# Nanobody mutations against a gammaproteobacterial immunity protein

An arginine, set on a helix among aromatic side chains, was the most distinctive residue of the site on this target, an immunity protein from Gammaproteobacteria. The binder was a nanobody (VHH) of 125 residues.

Target sequence: MIDFKAMIEKERVYDVVSFFAGCTKGIGYPQLDNFFVRYRFNVVSNGELSKVFDEMLRDGVVNFGNKMLVIKGPNWKEPKFVTEKKYGIS

Starting nanobody: QLQLQESGPGLVKPSETLSLTCTVSGGSVDSVDYYWGWIRQPPGKGLEWIGHINFLDLTDYNPSLENRVTISVDTSKNQFSLKLSSVTAADTAVYYCARAGIDTKTPTEEAADYRGQGTLVTVSS

The predicted pose of the binder on its target:
Amino acid sequence: MIDFKAMIEKERVYDVVSFFAGCTKGIGYPQLDNFFVRYRFNVVSNGELSKVFDEMLRDGVVNFGNKMLVIKGPNWKEPKFVTEKKYGIS
Amino acid sequence: QLQLQESGPGLVKPSETLSLTCTVSGGSVDSVDYYWGWIRQPPGKGLEWIGHINFLDLTDYNPSLENRVTISVDTSKNQFSLKLSSVTAADTAVYYCARAGIDTKTPTEEAADYRGQGTLVTVSS
């Protein structure tokens, strides 16, 4: 099982967003937002999540796919914590 | 009210694939709050976690079964499924679909907050 709480609490917002965009299915922005609301509400309420996401979209790190799912962009890179298999990631 | 209902054949021949579906009502399989999983209990034995899947299609399987197990989700039908290939008599069990909170860190059989009634699957010639 992935320890989403530890991942979202400990990692940079940028790297957490990269993780979800890198999943095979991607993630809906409302689902991404809800994960941050659940575990790290301050980055939602202070506007950090939306600012980081807009930068990542502008920089081609993430993109919108079918049904407005957040997916990998052409400049996407695997976060180090994923490569290191932290938080129960295989 | 949340309900989980197993469906599928109760009899499977050795070497074939066991295939079960869980239909979810009163909740959504693509909820960020939950894992959806399968547990089994062979006759006279304890519960065994098989595996689970979340809304990202991320799977985690019992290592003893992982080479034979596939769990998948069909969001259009609000269902998730189990396929267990190359079955033997040792795979005869009551199979349960289950839900667990996304924050759980323990095996699904202990952490499940809802289970279906279960369905007996017999592997026999």
């Amino acid at each position: 099982m992935i320890d989403f709480k530890a991942m979202i609490e400990k990692e940079r917002v940028y790297d957490v967003v990269s993780f979800f965009a890198g999943c095979t299915k991607g993630i809906g922005y409302p689902q991404l937002d809800n994960f941050f609301v659940r575990y790290r509400f301050n980055v939602v309420s202070n506007g950090e999540l939306s600012k980081v996401f807009d930068e990542m979209l502008r920089d081609g790190v993430v993109n919108f796919g079918n049904k407005m799912l957040v997916i990998k962009g052409p400049n996407w890179k695997e976060p180090k914590f994923v490569t290191e298999k932290k938080y129960g990631i295989s | 009210q949340l309900q989980l209902q197993e469906s599928g054949p109760g009899l499977v021949k050795p070497s074939e694939t066991l295939s079960l579906t869980c239909t979810v009502s009163g909740g959504s399989v693509d909820s960020v709050d939950y894992y959806w999983g399968w547990i089994r209990q062979p006759p006279g034995k304890g519960l065994e976690w098989i595996g689970h899947i979340n809304f990202l299609d991320l799977t985690d399987y019992n290592p003893s079964l992982e080479n034979r197990v596939t769990i998948s989700v069909d969001t259009s039908k609000n269902q998730f499924s189990l396929k267990l290939s190359s079955v033997t008599a040792a795979d005869t069990a009551v199979y349960y679909c289950a839900r667990a909170g996304i924050d759980t860190k323990t095996p699904t059989e202990e952490a499940a907050d809802y289970r279906g009634q279960g369905t007996l699957v017999t592997v026999s010639s």

All structures and outcomes here were computed from a structural model and remain predictions, unverified by measurement. Numbering runs sequentially along each chain and follows no antibody scheme. Each step mutated the baseline, meaning the best nanobody up to that point.

## Step 1: Asp30Ile

Asp30, in the binder's CDR1, made a backbone hydrogen bond to target Gln31. Asp30Ile was predicted to favor binding and entered the baseline.

The isoleucine packed against Gln31, and this added side-chain contact may explain the gain. Elsewhere, binder Leu58 replaced Leu56 against target Phe4, and binder Tyr35 lost its hydrogen bond to the backbone of target Ile2.

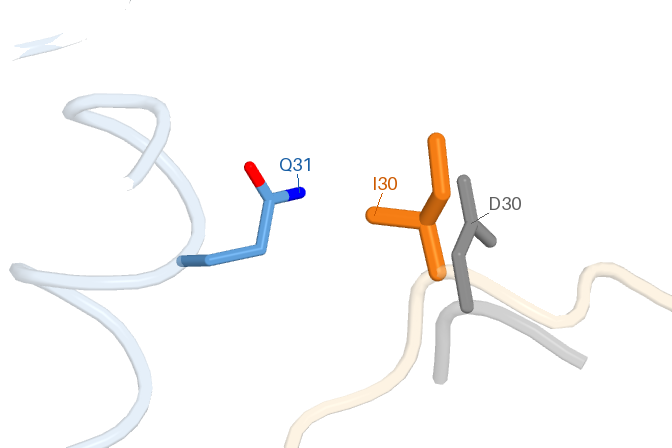
Asp30Ile beside target Gln31, with the old side chain gray, the new one orange and target residues blue. Throughout, dashed lines are the polar contacts of just the one model drawn; the discussion ignores those that don't recur across predictions.

## Step 2: Ile102Ala

Ile102, in CDR3, lay against target Phe4 and Phe35. Checked in silico, Ile102Ala looked like a major downgrade.

The variant had no reliable pose. Alanine was probably too short to fill the space between the two rings.

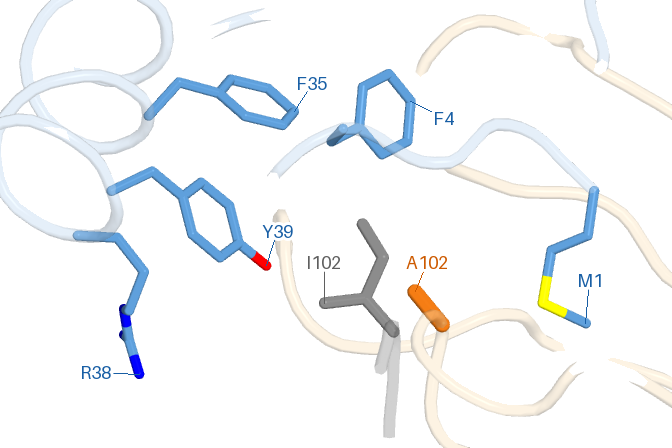
Ile102Ala with target Phe4, Phe35, Arg38 and Tyr39.

## Step 3: Tyr35Glu

The binder's Tyr35, in CDR1, rested on target Met1. Carrying Tyr35Glu, the nanobody was expected to attach far less firmly.

The model could not place it with confidence. A carboxylate was likely a poor substitute for an aromatic ring beside methionine's nonpolar side chain.

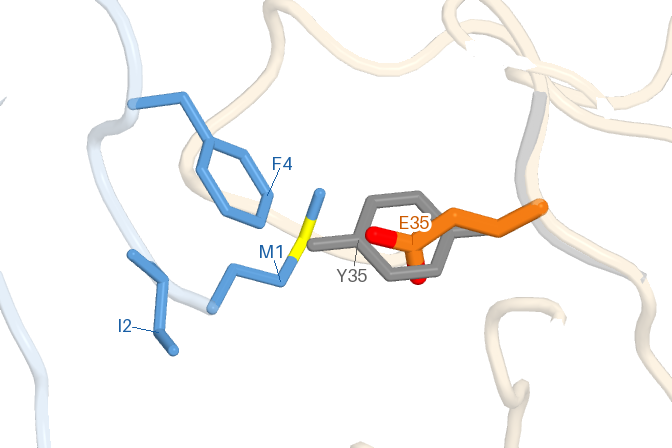
Tyr35Glu laid onto the earlier design's pose, with target Met1, Ile2 and Phe4.

## Step 4: Leu58Ile

Leu58, in CDR2, touched target Ile2 and Phe4. With Leu58Ile, predicted binding came out far weaker than for the baseline.

No dependable complex emerged, so contacts could not explain why merely moving a side-chain branch cost so much.

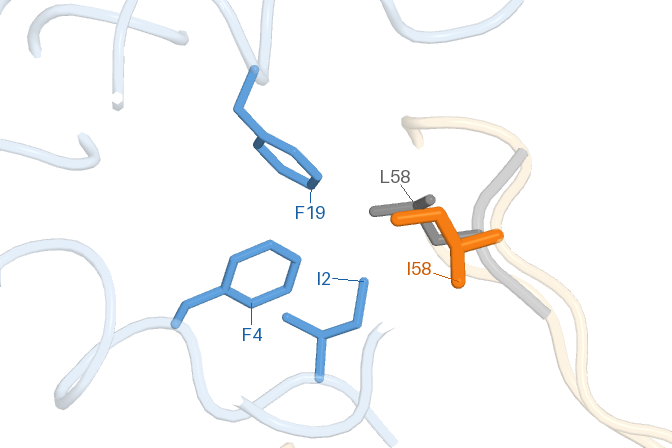
Leu58Ile with target Ile2, Phe4 and Phe19.

## Step 5: Val32Asn

Val32, in CDR1, sat against Gln31, Asn34 and Phe35 on a target helix. Val32Asn left the nanobody a weaker binder in the model.

Asparagine still touched Gln31 and Phe35 and added a hydrogen bond to the Gln31 backbone. However, the Asn34 contact disappeared, as did the packing of binder Asp60 on target Met1. The new bond apparently did not make up for valine's nonpolar fit.

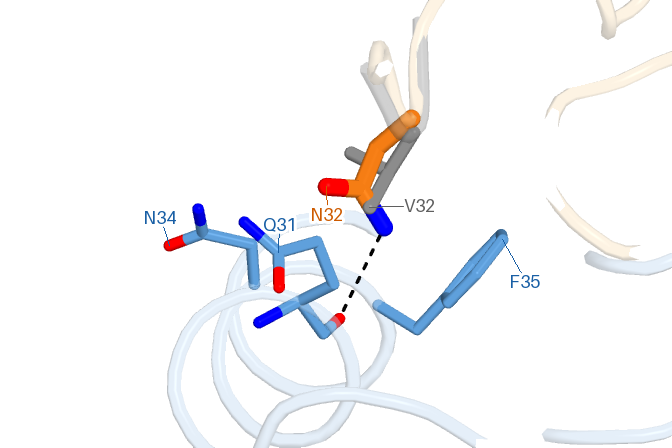
Val32Asn with target Gln31, Asn34 and Phe35.

## Step 6: Val32Asp

The baseline still held Val32 against target Gln31, Asn34 and Phe35. Modeling suggested that, upon Val32Asp, the binder lost much of its affinity.

Its placement became uncertain. Burying a charge beside the Phe35 ring would plausibly cost more than burying asparagine's neutral amide.

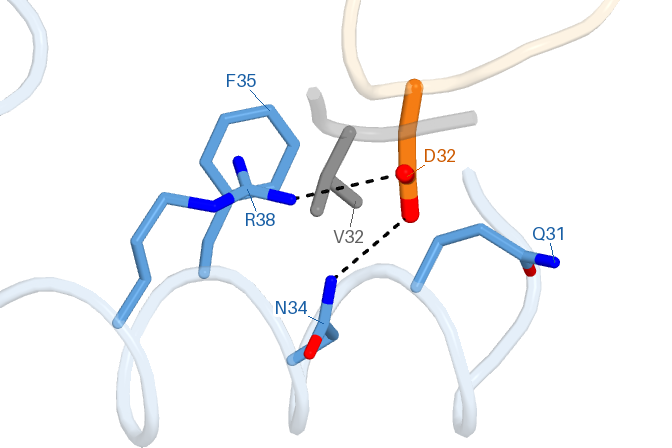
Val32Asp with target Gln31, Asn34, Phe35 and Arg38.

## Step 7: Gly101Asp

Gly101, in CDR3, had no consistent contact with the target. In the prediction, Gly101Asp strongly favored binding, and it joined Asp30Ile in the baseline.

The aspartate formed a salt bridge with target Arg38, already a partner of binder Asp33 and Asp103. Arginine's broad guanidinium group can engage several carboxylates, which likely explained the gain. Binder Ile102 also traded its contact with target Phe35 for one with Arg38, while binder Leu56 lost contact with target Cys23.

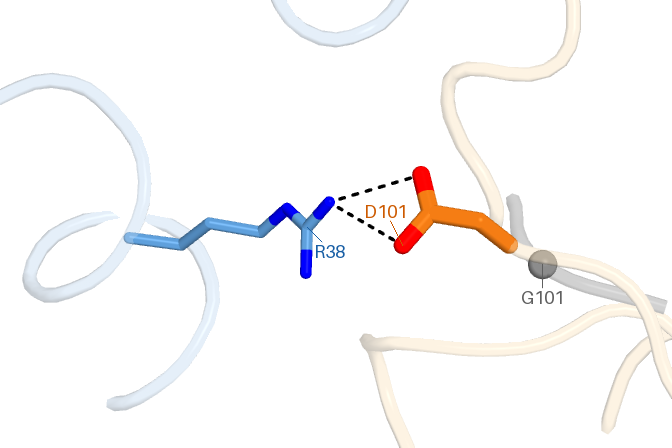
Gly101Asp with target Arg38.

## Step 8: Val32Ser

In the new baseline, Val32 again covered target Gln31, Asn34 and Phe35. Val32Ser looked like a downgrade when checked in silico.

Serine kept only the Phe35 contact. It seemed too small and polar to cover the helix as valine had.

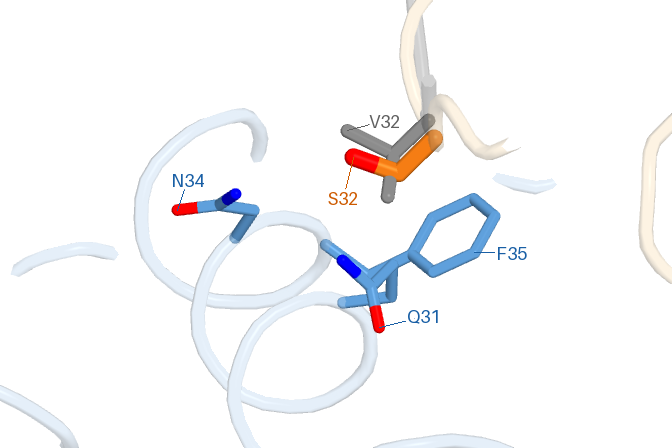
Val32Ser with target Gln31, Asn34 and Phe35.

## Step 9: Leu56Asp

Leu56, in CDR2, nestled among target Phe20, Ile27 and Phe35. Carrying Leu56Asp, the binder was predicted to hold the target much less firmly.

The model settled on no clear binding mode. Aspartate would presumably have to shed water in this hydrophobic patch with little in return.

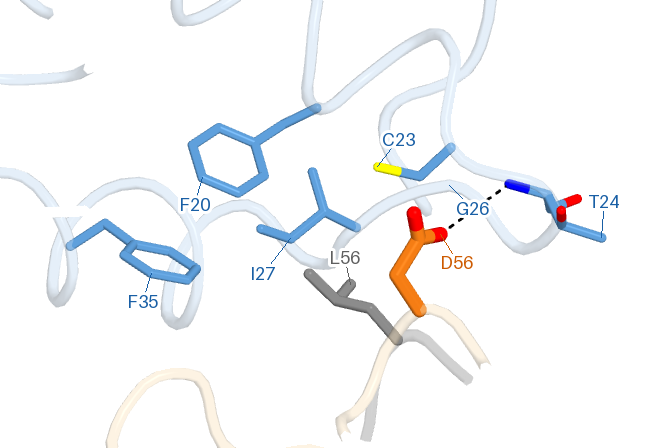
Leu56Asp with target Phe20, Cys23, Ile27 and Phe35.

## Step 10: Ile102Trp

Binder Ile102 now leaned on target Phe4 and Arg38. With Ile102Trp, computed binding came out far weaker than for the baseline.

No trustworthy pose was found, and the indole may have been too bulky. Together with the alanine result, this suggested a space suited to a medium-sized side chain.

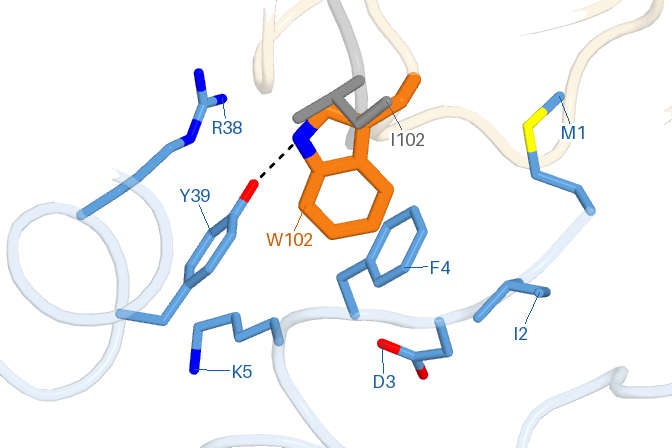
Ile102Trp with target Met1, Phe4, Arg38 and Tyr39.

## Step 11: Leu56Tyr

Binder Leu56 contacted target Phe20, Ile27 and Phe35. Leu56Tyr left the nanobody a much weaker predicted binder.

Tyrosine retained only Ile27. Binder Ile30, Phe55 and Leu58 also lost their contacts with target Gln31, Ile27 and Ile2, respectively. The larger ring probably fitted poorly and disturbed the surrounding interface.

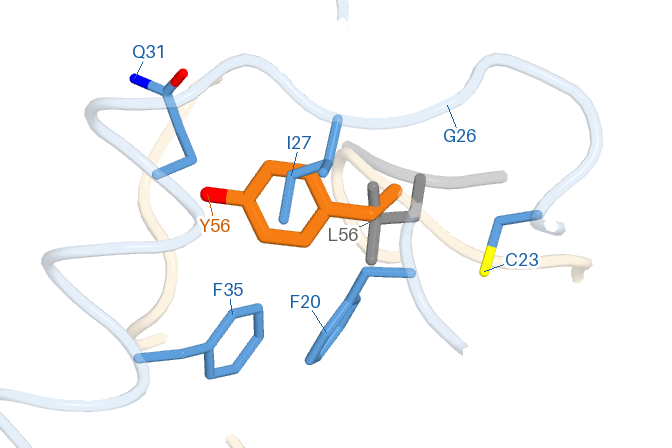
Leu56Tyr with target Phe20, Ile27, Gln31 and Phe35.

## Step 12: Leu58Ile

Binder Leu58 still touched target Ile2 and Phe4, but the baseline had acquired Gly101Asp since step 4. Modeling suggested that, upon Leu58Ile, the binder now gained affinity, and the mutation was carried forward.

Isoleucine met the same two residues, so the contacts did not explain the gain. Perhaps the salt bridge from binder Asp101 steadied the complex enough for a small change in shape to help.

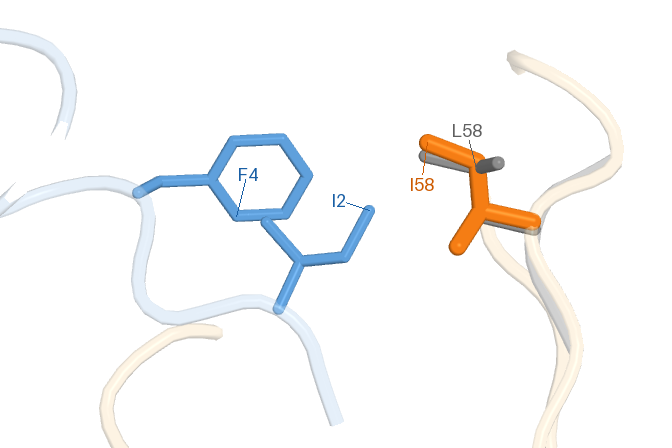
Leu58Ile with target Ile2 and Phe4.

## Step 13: Asp57Gln

Asp57, in CDR2, lay along Lys25 in a target loop and formed a salt bridge with it. Asp57Gln was predicted to strongly disfavor binding.

Glutamine kept the packing but lost the salt bridge. This pointed to the negative charge as the useful feature of the position.

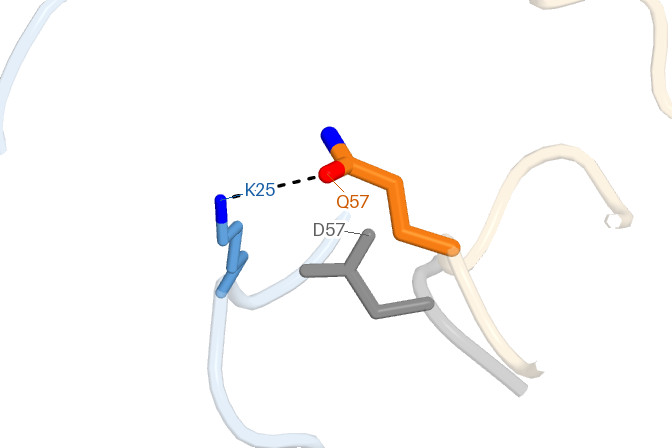
Asp57Gln with target Lys25.

## Step 14: Ile30Asp

Binder Ile30 packed against target Gln31, and Ile30Asp restored the starting residue. Checked in silico, the reversion looked like a downgrade.

The backbone hydrogen bond to Gln31 returned, binder Tyr35 gained contact with target Met1, and binder Leu56 exchanged target Phe35 for Phe4. Binder Ile58 lost both target Ile2 and Phe4. As in step 1, position 30 appeared to influence how CDR2 sat on the target.

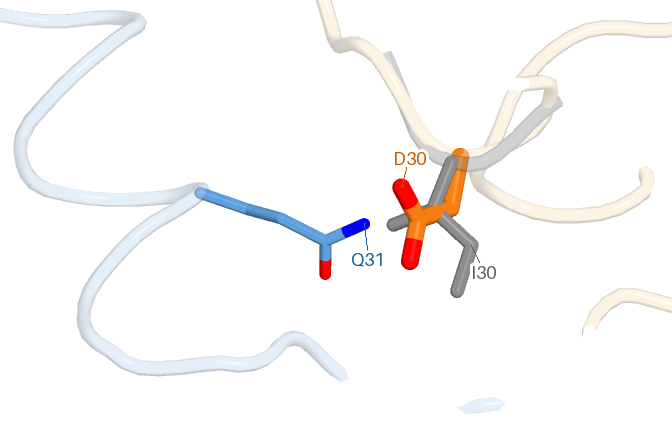
Ile30Asp with target Gln31.

## Step 15: Leu56Arg

Binder Leu56 occupied the patch formed by target Phe20, Ile27 and Phe35. Carrying Leu56Arg, the nanobody was expected to attach far less firmly.

It adopted a different pose, in which the arginine formed a salt bridge with the target's Asp33 and touched the target's Val37. The hydrophobic patch probably could not accommodate a long, charged side chain, and the new contacts did not appear to compensate.

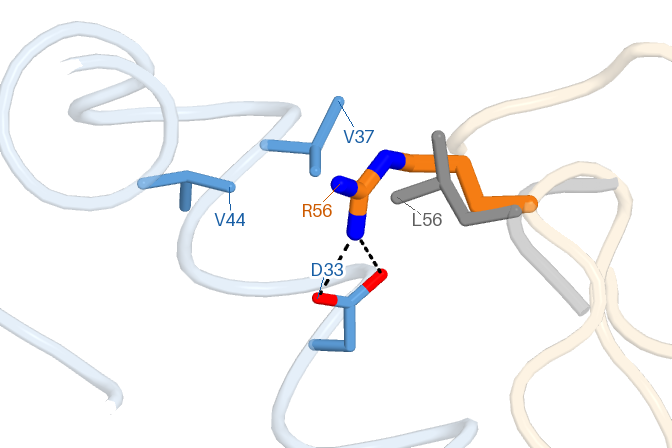
Leu56Arg with target Asp33, Val37 and Val44, the old binder laid onto the new pose.

## Step 16: Leu56Gly

Leu56Gly removed the binder side chain that reached target Phe20, Ile27 and Phe35. With it, modeled binding came out far weaker than for the baseline.

The complex had no well-defined arrangement. Glycine likely left the patch uncovered and may also have loosened CDR2.

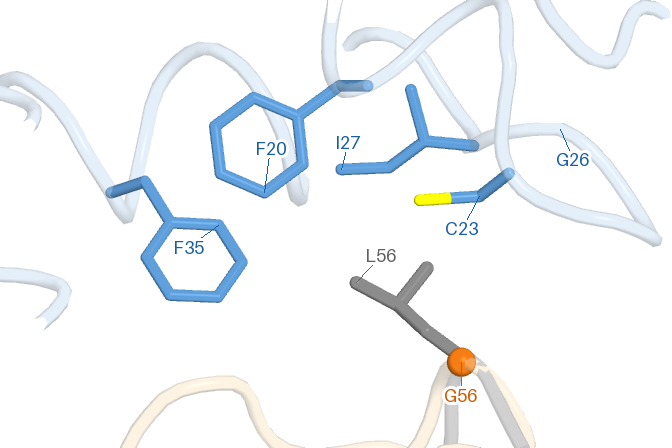
Leu56Gly laid onto the earlier design's pose, with target Phe20, Ile27 and Phe35.

## Step 17: Leu56His

Leu56His put an imidazole where the binder's leucine had met target Phe20, Ile27 and Phe35. By prediction, it left the nanobody a far weaker binder.

The model gave no reliable placement. A flat, polar ring presumably matched neither the shape nor the chemistry of this surface.

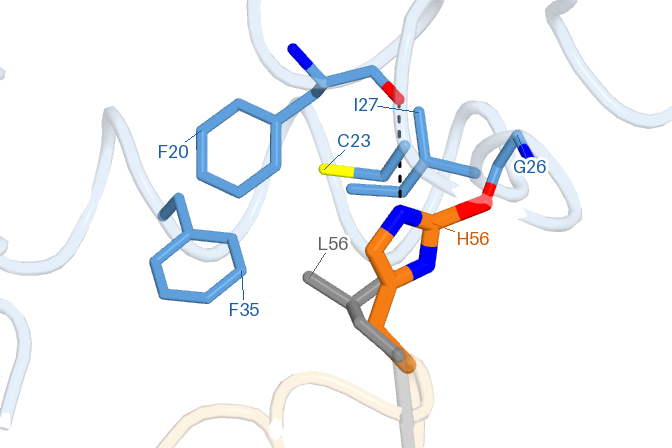
Leu56His with target Phe20, Ile27 and Phe35.

## Step 18: Phe55His

Phe55, in CDR2, pressed against target Ile27, Gln31 and Phe35. Modeling suggested that, upon Phe55His, the binder lost a great deal of affinity.

The pose was too uncertain to assign contacts. Histidine is also aromatic, so phenylalanine's greater size and hydrophobicity were probably what mattered.

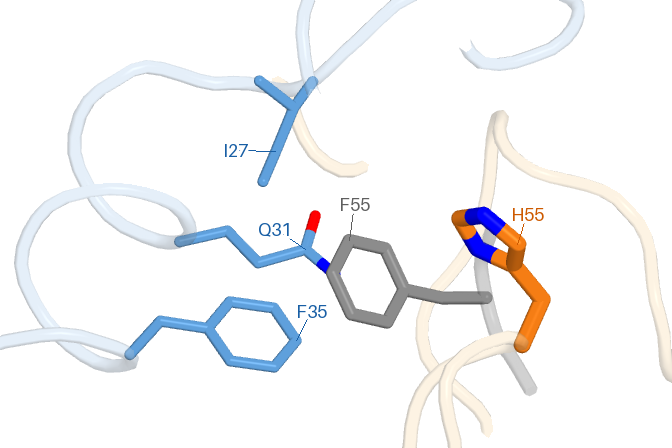
Phe55His with target Ile27, Gln31 and Phe35.

## Step 19: Leu56Thr

Binder Leu56 spanned target Phe20, Ile27 and Phe35. Leu56Thr strongly disfavored binding in the model.

Threonine touched only target Cys23, and binder Pro107 lost its contact with target Met1. The shorter, more polar side chain seemed unable to reach leucine's partners.

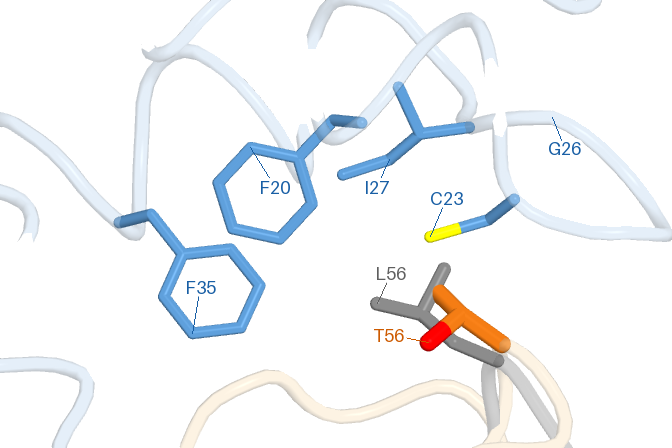
Leu56Thr with target Phe20, Cys23, Ile27 and Phe35.

## Asp30Ile+Leu58Ile+Gly101Asp

The best design overall was the baseline from step 12, carrying Asp30Ile+Leu58Ile+Gly101Asp. Its predicted binding was far better than that of the start, and its interface was modeled with confidence.

Final nanobody: QLQLQESGPGLVKPSETLSLTCTVSGGSVISVDYYWGWIRQPPGKGLEWIGHINFLDITDYNPSLENRVTISVDTSKNQFSLKLSSVTAADTAVYYCARADIDTKTPTEEAADYRGQGTLVTVSS

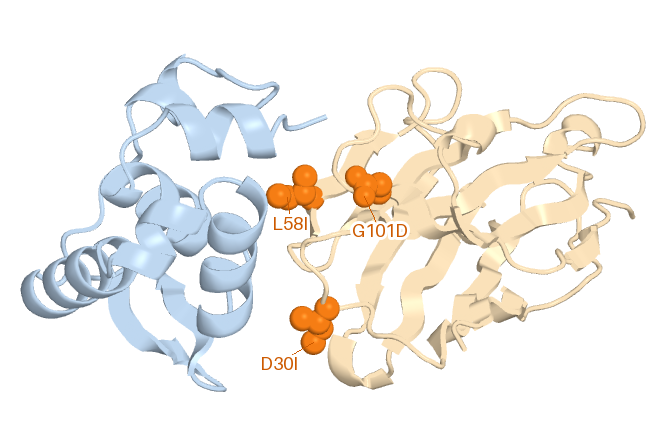
The whole final complex, with the target pale blue, the binder pale orange and the side chains that differ from the start as orange spheres.

## What the predictions favored

The predictions favored a closely fitted hydrophobic core. In CDR2, this meant Phe55 against target Ile27, Gln31 and Phe35, and Leu56 against target Phe20, Ile27 and Phe35. Branched nonpolar side chains extended the core: binder Ile30 and Val32 on the helix bearing target Gln31, and binder Ile102 on target Phe4. At binder position 58, facing target Ile2 and Phe4, isoleucine was preferred to leucine only once Asp101 was present.

Around that core, the model favored acidic side chains facing the target's positive charges. Binder Asp57 paired with target Lys25, and binder Asp33, Asp101 and Asp103 surrounded target Arg38, although Asp33 and Asp103 were never varied.

The predictions argued against polar or charged replacements at binder position 32, aspartate at 30, glutamate at 35, histidine at 55 and loss of the charge at 57. They also argued against much smaller or larger side chains at binder positions 56 and 102, where every replacement tried was predicted to bind far more weakly.